The target was 5-hydroxyisourate hydrolase from Boreoeutheria.

Target sequence: MESGSSPLTTHVLDTTSGLPAGGLGLHLSQLTGLGQQWTELKKSHTDMDGRCPGLLKPGQLQPGTYKLSFDTEGYWKKRGQESFYPYIEVVFTITNESQKFHVPLLLSPWSYTTYRGS

Starting antibody Fv (chains numbered sequentially, with heavy and light residues prefixed H: and L:): VH: QVQLQQSGPRLVRPSQTLSLTCAISGDSGSGAVLIDSWIRQSPSRGLEWLGRTLYIVLWNDDYAVSVKSRITVNPDTSRNQFTLQLNSVTPEDTALYYCARLRLDLEDFTKFKTYWGQGTLVTVSS VL: QSALTQPASVSGSPGQSITISCTGTSSDVGLGDYVSWYQQHPDKAPKVLLYEVSRRESGVSSRFSGSKSGNTASLTISGLQAEDQADYHCSSLRNGTEYVFGGGTKLTVL

Backbone model:
């Protein structure tokens, strides 16, 4: 699968249902313009398994500061929930672009947890 | 294989506390988020979700509105168990009680599975 | 007084299709995609068939399908077989905080 070779991946779990969070809007941005501007690199949605294949293609990762932004308000509203978080942003810095990075998200309407996965 | 073994009394008098234990074998919980729940079933009301507990940074508990003032679900990770305490029972609490564990793999969220206990029929009467 | 309303019983002959309804409100079935369906044989714990309205659990036959329109969810069993004789329960998440069940439907295969 293309996502298995991607240098940057995410996976989202809906802890309210206990299922992968499918259909969650997200976008990836990189800090540019002398550290003053977020430039959108990709806009997508998680699939039925809670993954987002093709977030970056092989070889596209550069050193820098990145942001994953999740449209949690849209996700929870469709599921009958009011979320404390209208969106969630996870900001991280990559210095060794030869590595692969996995940034999972555990999501509920009232909390979120992220970690650097394997 | 993962097994949930329930234990506790079959008869409880009104106004007493109903306590049931769910002991898990075959699953340490390592590498997973565990959602541990109690559900009961009676002919008059069918299935009723009572509550759950799970650990994400802190223990998080949710309880059904109808029992929220009387219920506690307690994890005991050292014994790989979780318990139900339902205070001030009445004959309307007579039911078949099930424990259940939803195991959510942290390495692959598509690897989830629910396990059920064998059920414990509890009668509340004098 | 189940939070969700199901018919008490339905019946069908082998090979036919049947549909079981589950009606709630805009705060449970009508909003969100949290409807699940369970099959329960006598003296057994419930077993999940469908989740998220229409997704089948691993190992569940494609004869089981689900849908939702407004505040009513539906389970359809096509090609009815004797082993489908069981109780069927729907559930949803009410106000995002509480799981609620229907009263259950006894399916008899004639």
């Amino acid at each position: 699968m293309e996502s298995g070779s991607s240098p940057l991946t995410t996976h989202v779990l809906d802890t309210t249902s206990g299922l992968p969070a499918g259909g969650l809007g997200l976008h990836l941005s990189q800090l540019t313009g002398l550290g003053q501007q977020w430039t959108e690199l990709k806009k997508s949605h998680t699939d039925m398994d809670g993954r987002c294949p093709g977030l970056l293609k092989p070889g596209q990762l550069q050193p820098g500061t990145y942001k994953l932004s999740f449209d949690t308000e849209g996700y929870w509203k469709k599921r009958g929930q009011e979320s404390f978080y209208p969106y969630i942003e996870v900001v991280f810095t990559i210095t060794n672009e030869s590595q692969k990075f996995h940034v999972p998200l555990l999501l509920s309407p009232w909390s979120y947890t992220t970690y650097r996965g394997s | 294989q993962v097994q949930l073994q329930q234990s506790g009394p079959r008869l409880v008098r009104p106004s007493q506390t109903l306590s049931l234990t769910c002991a898990i074998s075959g699953d340490s919980g390592s590498g997973a988020v565990l959602i541990d729940s109690w559900i009961r079933q009676s002919p008059s009301r069918g299935l009723e979700w009572l509550g759950r507990t799970l650990y994400i940074v802190l223990w998080n508990d949710d309880y059904a509105v109808s029992v929220k003032s009387r219920i506690t679900v307690n994890p005991d990770t050292s014994r790989n168990q979780f318990t139900l305490q339902l205070n001030s029972v009445t004959p309307e609490d007579t039911a078949l009680y099930y424990c259940a564990r939803l195991r959510l793999d942290l390495e692959d969220f598509t690897k989830f599975k629910t396990y059920w206990g064998q059920g414990t029929l509890v009668t509340v009467s004098s | 007084q189940s939070a969700l309303t199901q018919p008490a019983s339905v019946s069908g002959s082998p090979g036919q299709s049947i549909t079981i309804s589950c009606t709630g409100t805009s705060s449970d079935v009508g909003l969100g995609d949290y409807v699940s369906w369970y099959q329960q044989h006598p003296d057994k714990a419930p077993k999940v068939l469908l989740y998220e309205v229409s997704r089948r659990e691993s190992g569940v036959s494609s004869r089981f399908s689900g849908s939702k329109s407004g505040n009513t969810a539906s389970l359809t069993i096509s090609g009815l077989q004797a082993e489908d004789q069981a109780d069927y329960h729907c559930s949803s998440l009410r106000n995002g905080t509480e799981y609620v069940f229907g009263g259950g439907t006894k399916l008899t295969v004639l």

All structures and binding outcomes described here were predicted by computation, and none was measured in an experiment.

The first variant, L:R55K, was predicted to impair binding relative to the starting design. In CDR-L2, L:Arg55 had formed a salt bridge with target Asp49 while lying against target Met48 and hydrogen-bonding to its backbone. The lysine variant could not be placed reliably on the target, so its contacts were unknown. Lysine kept the positive charge, which suggested that the site also depended on arginine's flat guanidinium group and its ability to reach several acceptors at once.

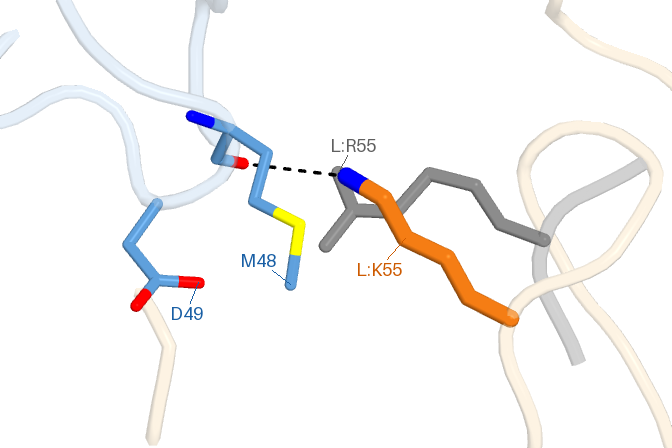
L:R55K beside target Met48 and Asp49, with the old side chain in gray, the new one in orange and the target's residues in blue. These views use one predicted model apiece and draw its polar contacts as dashes; the description keeps to bonds found in a majority of the models.

At the same position, L:R55E scored below the starting design, which remained the current lead. No dependable model of the complex emerged. Glutamate could not donate the hydrogen bond to the backbone of target Met48, and it would have brought a negative charge toward target Asp49. Since lysine had also fallen short, the simplest inference was that both the charge and the shape of arginine mattered.

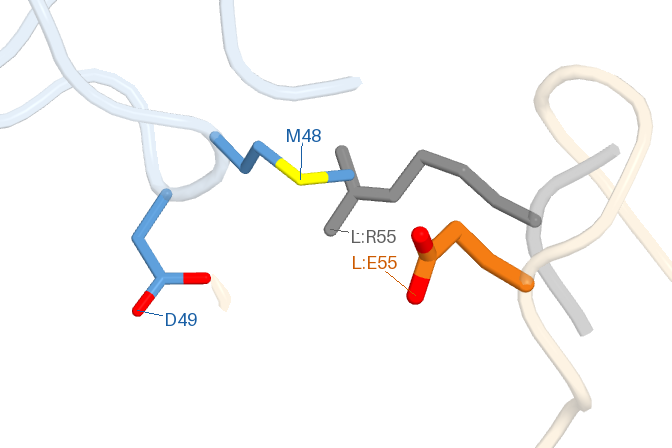
L:R55E shown with target Met48 and Asp49.

The change H:D108Y, in CDR-H3, was predicted to destabilize the complex. H:Asp108 had made a salt bridge with target Arg51, whereas the position of the tyrosine was left uncertain. Replacing a small carboxylate with a large neutral ring necessarily removed the charge pairing, and this was the likely cost. Aspartate was retained.

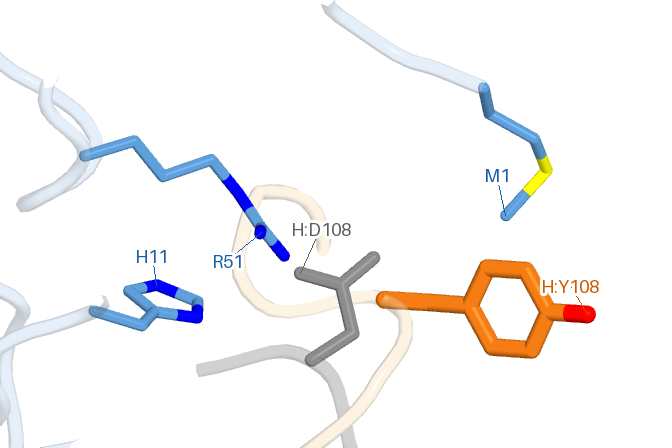
H:D108Y shown with target Met1, His11 and Arg51.

In CDR-H2, H:V57G was predicted to improve binding, and this variant became the current lead. Valine and glycine both only grazed target Thr113, and the differences lay elsewhere. H:Val33 came to rest against target Leu13 and Leu106, and H:Leu54 replaced H:Ile56 against target Thr15. Meanwhile, H:Arg52 lost its hydrogen bond to the backbone of target Thr16, and H:Leu104 lost contact with target Gly18. Glycine permits backbone conformations that β-branched valine resists, so it may have let the neighboring loops settle more favorably.

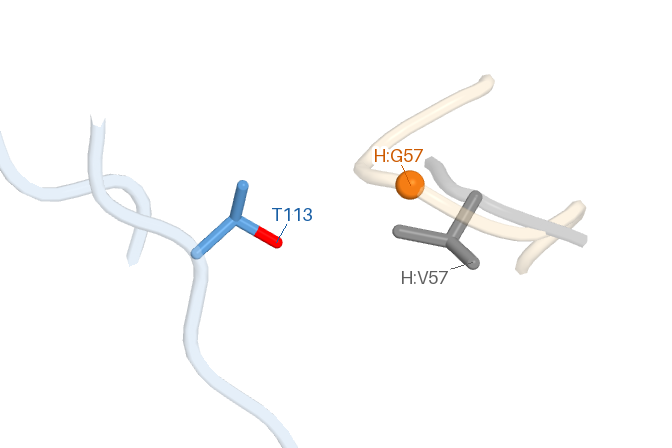
H:V57G shown with target Thr113.

Made on this new background, H:I35L scored far below the current lead and was dropped. H:Ile35, in CDR-H1, had made only glancing contact with target Thr15 and Gly18, and the leucine variant had no well-defined binding mode. Such marginal contacts did not explain so large a loss. Moving the branch point of the side chain may have disturbed the packing that supported the antibody's own loops.

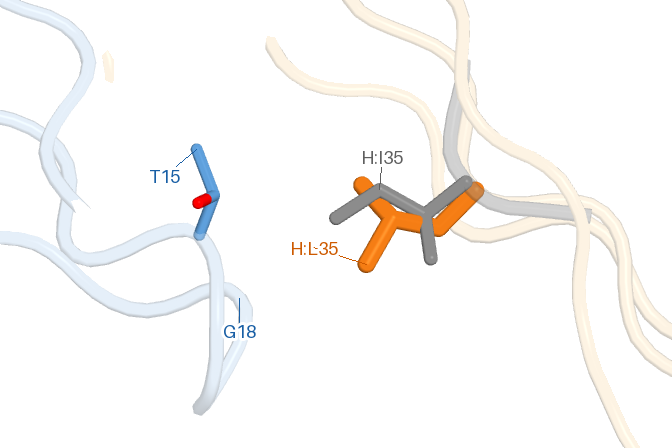
H:I35L shown with target Thr15 and Gly18.

The CDR-L1 change L:D33L was predicted to impair binding severely. L:Asp33 had merely brushed target Leu19, and the variant gave no trustworthy arrangement for comparison. A leucine near another leucine might have seemed a good match, and the contacts left the result unexplained. One possibility was that the aspartate helped to shape its loop or to complement nearby positive charge. It stayed in the design.

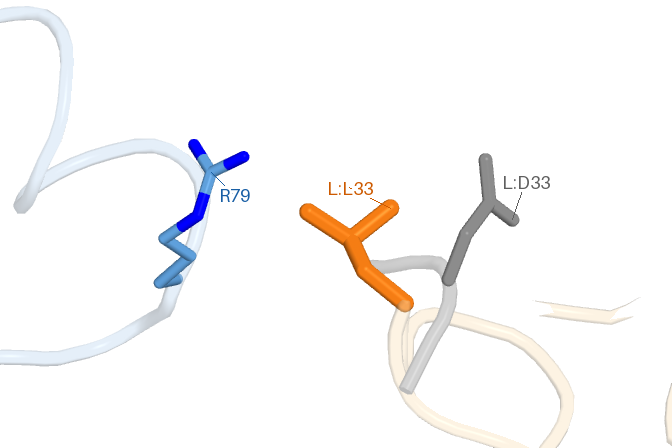
L:D33L shown with target Arg79.

With H:L34V, in CDR-H1, the design scored about level with the current lead. Neither leucine nor valine made lasting contact with the target. Elsewhere, the backbone of H:Phe109 gained a hydrogen bond to target His11, but this brought no clear advantage. The position appeared to tolerate a smaller aliphatic residue, and the change was not carried forward.

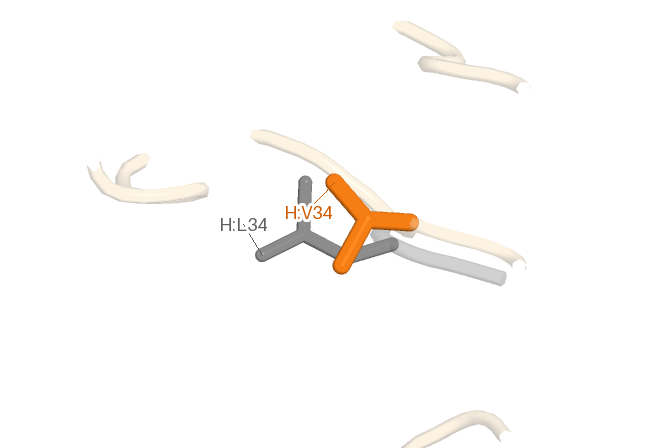
H:L34V, with no target residue near enough to be drawn.

H:E107D, in CDR-H3, was predicted to leave binding essentially unchanged. H:Glu107 had lain against target Gly117 and Ser118, with hydrogen bonds to both the serine and its backbone. Aspartate kept that packing and the bond to the backbone, but lost the other bond to Ser118. It also touched target His102 and hydrogen-bonded to it through its own backbone, while L:Tyr51 lost contact with target Leu19. The gains and losses seemed to cancel, and glutamate was kept.

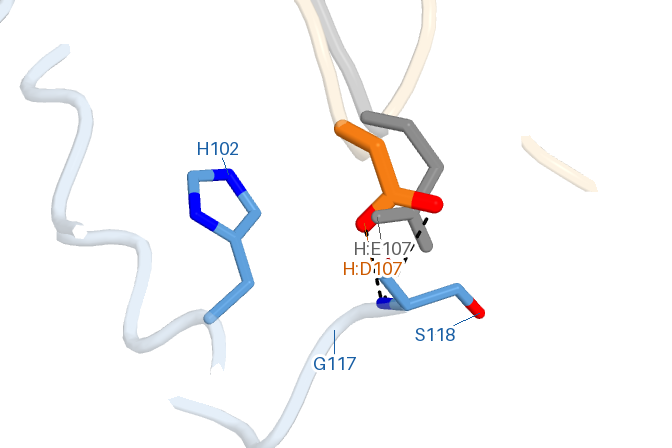
H:E107D shown with target His102, Gly117 and Ser118.

Also in CDR-H3, H:L102K was predicted to stabilize the complex greatly, and it joined H:V57G in the current lead. Leucine had simply rested against target Gly18, whereas lysine formed a hydrogen bond to that residue's backbone. Glycine leaves its main chain unusually accessible, and a long, flexible side chain ending in a donor suits an exposed carbonyl. The new bond plausibly outweighed the packing lost between L:Leu31 and target Arg79 and between L:Tyr99 and target Ser17.

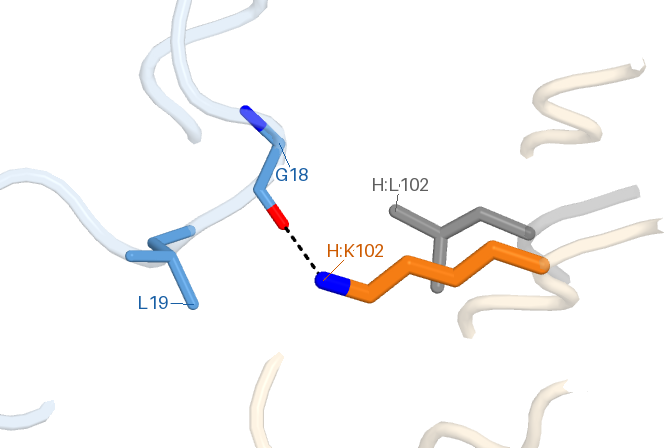
H:L102K shown with target Gly18 and Leu19.

The variant carrying H:D108V scored far below the current lead. Valine could not replace the salt bridge from H:Asp108 to target Arg51, and the complex could not be modeled with confidence. A large aromatic residue and a small aliphatic one had now both done worse than aspartate, which pointed to the missing negative charge as the shared cause.

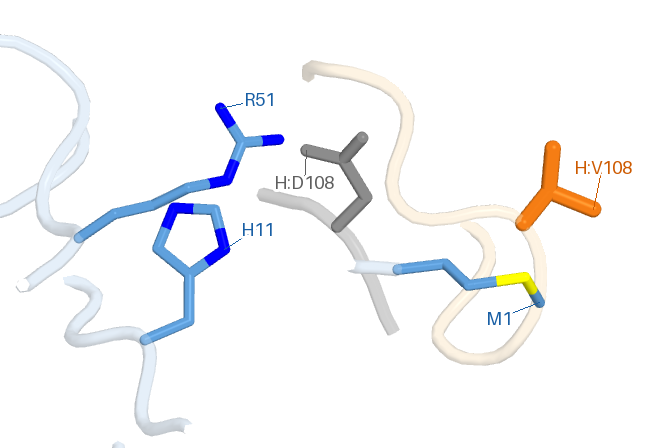
H:D108V laid onto the earlier design's pose, with target Met1, His11 and Arg51.

H:K102T was predicted to impair binding sharply, so lysine remained. The hydrogen bond to the backbone of target Gly18 disappeared, and threonine found no persistent contact in its place. H:Glu107 also lost its packing against target Gly117. Threonine can donate a hydrogen bond, but it was probably too short to do so here. The series suggested that leucine had offered reach, threonine a donor, and lysine both.

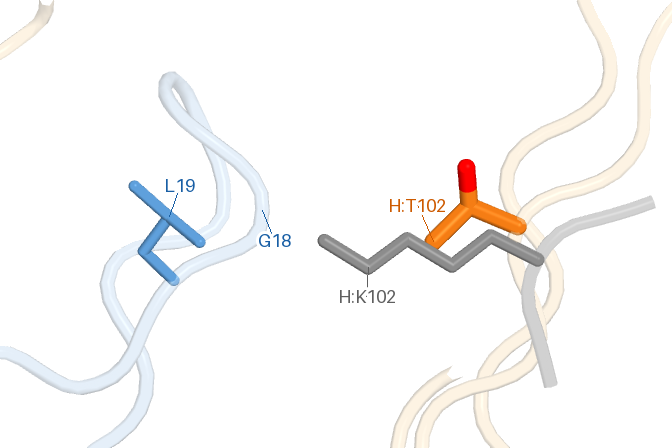
H:K102T shown with target Gly18 and Leu19.

The CDR-H3 change H:F109L was predicted to destabilize the complex markedly and was not kept. The ring of H:Phe109 had been seated against target His11, Val12, Leu13, Pro104 and Leu106, a largely nonpolar patch formed by strands. With leucine, no convincing bound structure was obtained. Hydrophobicity alone appeared insufficient, perhaps because the smaller, branched side chain could not cover the surface spanned by the flat ring.

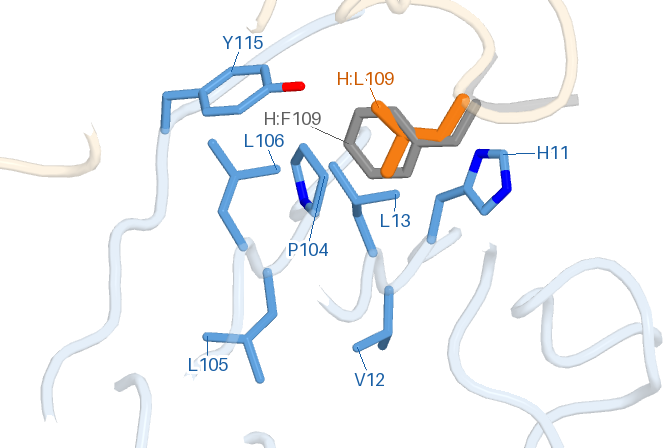
H:F109L shown with target His11, Val12, Leu13, Pro104, Leu105, Leu106 and Tyr115.

In CDR-L2, L:E57A scored below the current lead. Neither glutamate nor alanine engaged the target consistently, so the contacts offered no explanation. An indirect effect on the loop or on longer-range electrostatics was possible, and glutamate was retained.

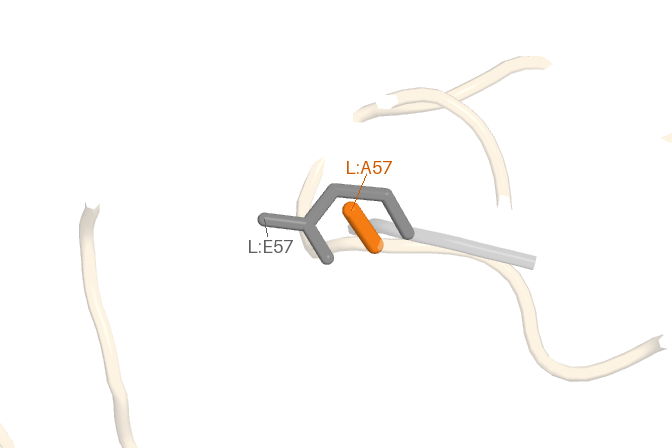
L:E57A, with no target residue near enough to be drawn.

H:L104I, in CDR-H3, was predicted to improve binding substantially and was taken into the current lead. Leucine had lain against target Leu13. Isoleucine kept that contact and also reached target Gly18, restoring a contact that this position had lost with H:V57G. In addition, L:Tyr34 gained packing against target Leu19. Because the two isomers are alike in size and hydrophobicity, the benefit probably came from shape, with the branch nearer the backbone fitting this surface more closely.

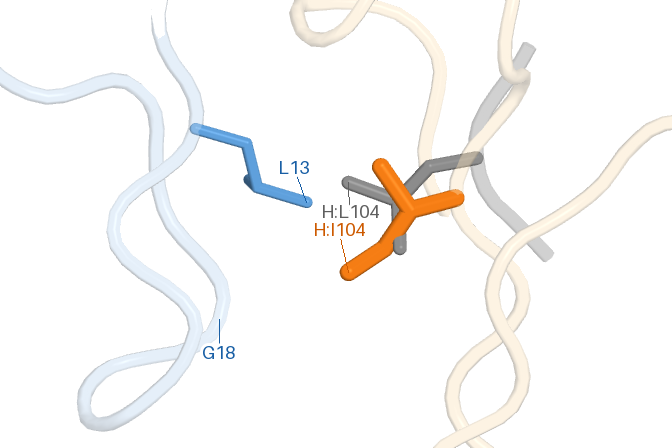
H:L104I shown with target Leu13 and Gly18.

The best design overall was H:V57G + H:L102K + H:L104I. It scored far above the starting design, and its interface was modeled with confidence.

Final sequence: VH: QVQLQQSGPRLVRPSQTLSLTCAISGDSGSGAVLIDSWIRQSPSRGLEWLGRTLYIGLWNDDYAVSVKSRITVNPDTSRNQFTLQLNSVTPEDTALYYCARKRIDLEDFTKFKTYWGQGTLVTVSS VL: QSALTQPASVSGSPGQSITISCTGTSSDVGLGDYVSWYQQHPDKAPKVLLYEVSRRESGVSSRFSGSKSGNTASLTISGLQAEDQADYHCSSLRNGTEYVFGGGTKLTVL

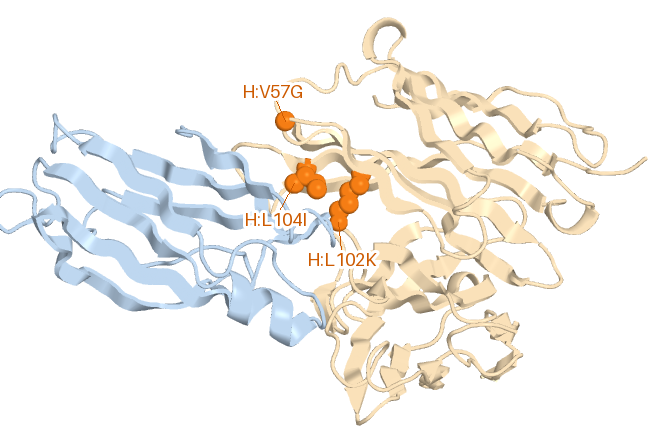
The whole final complex, with the target in pale blue, the antibody in pale orange and the side chains that differ from the start as orange spheres.

The predictions favored an interface built around CDR-H3. Its nonpolar part called for an aromatic ring at H:109, against the target patch around Leu13 and Leu106, and for isoleucine over leucine at H:104, against target Leu13 and Gly18. Its polar part called for a long donor, lysine, at H:102 to reach the backbone of target Gly18, and for aspartate at H:108 to pair with target Arg51. Beyond that loop, the predictions preferred arginine at L:55, beside target Met48 and Asp49, and glycine at H:57, probably for its backbone freedom. In the final model, H:Phe112, L:Tyr34 and L:Tyr51 also gathered around target Leu19, and H:Ile56 and H:Asn60 met target Trp110, although these positions were never varied.

The predictions disfavored giving up either salt-bridging residue, shortening the donor at H:102 or replacing the ring at H:109 with leucine. They also penalized the changes tried at H:Ile35, L:Asp33 and L:Glu57, despite little or no contact with the target. Conservative changes were tolerated at H:34 and H:107 but were costly at H:35 and L:55, so chemical similarity alone was a poor guide to predicted binding.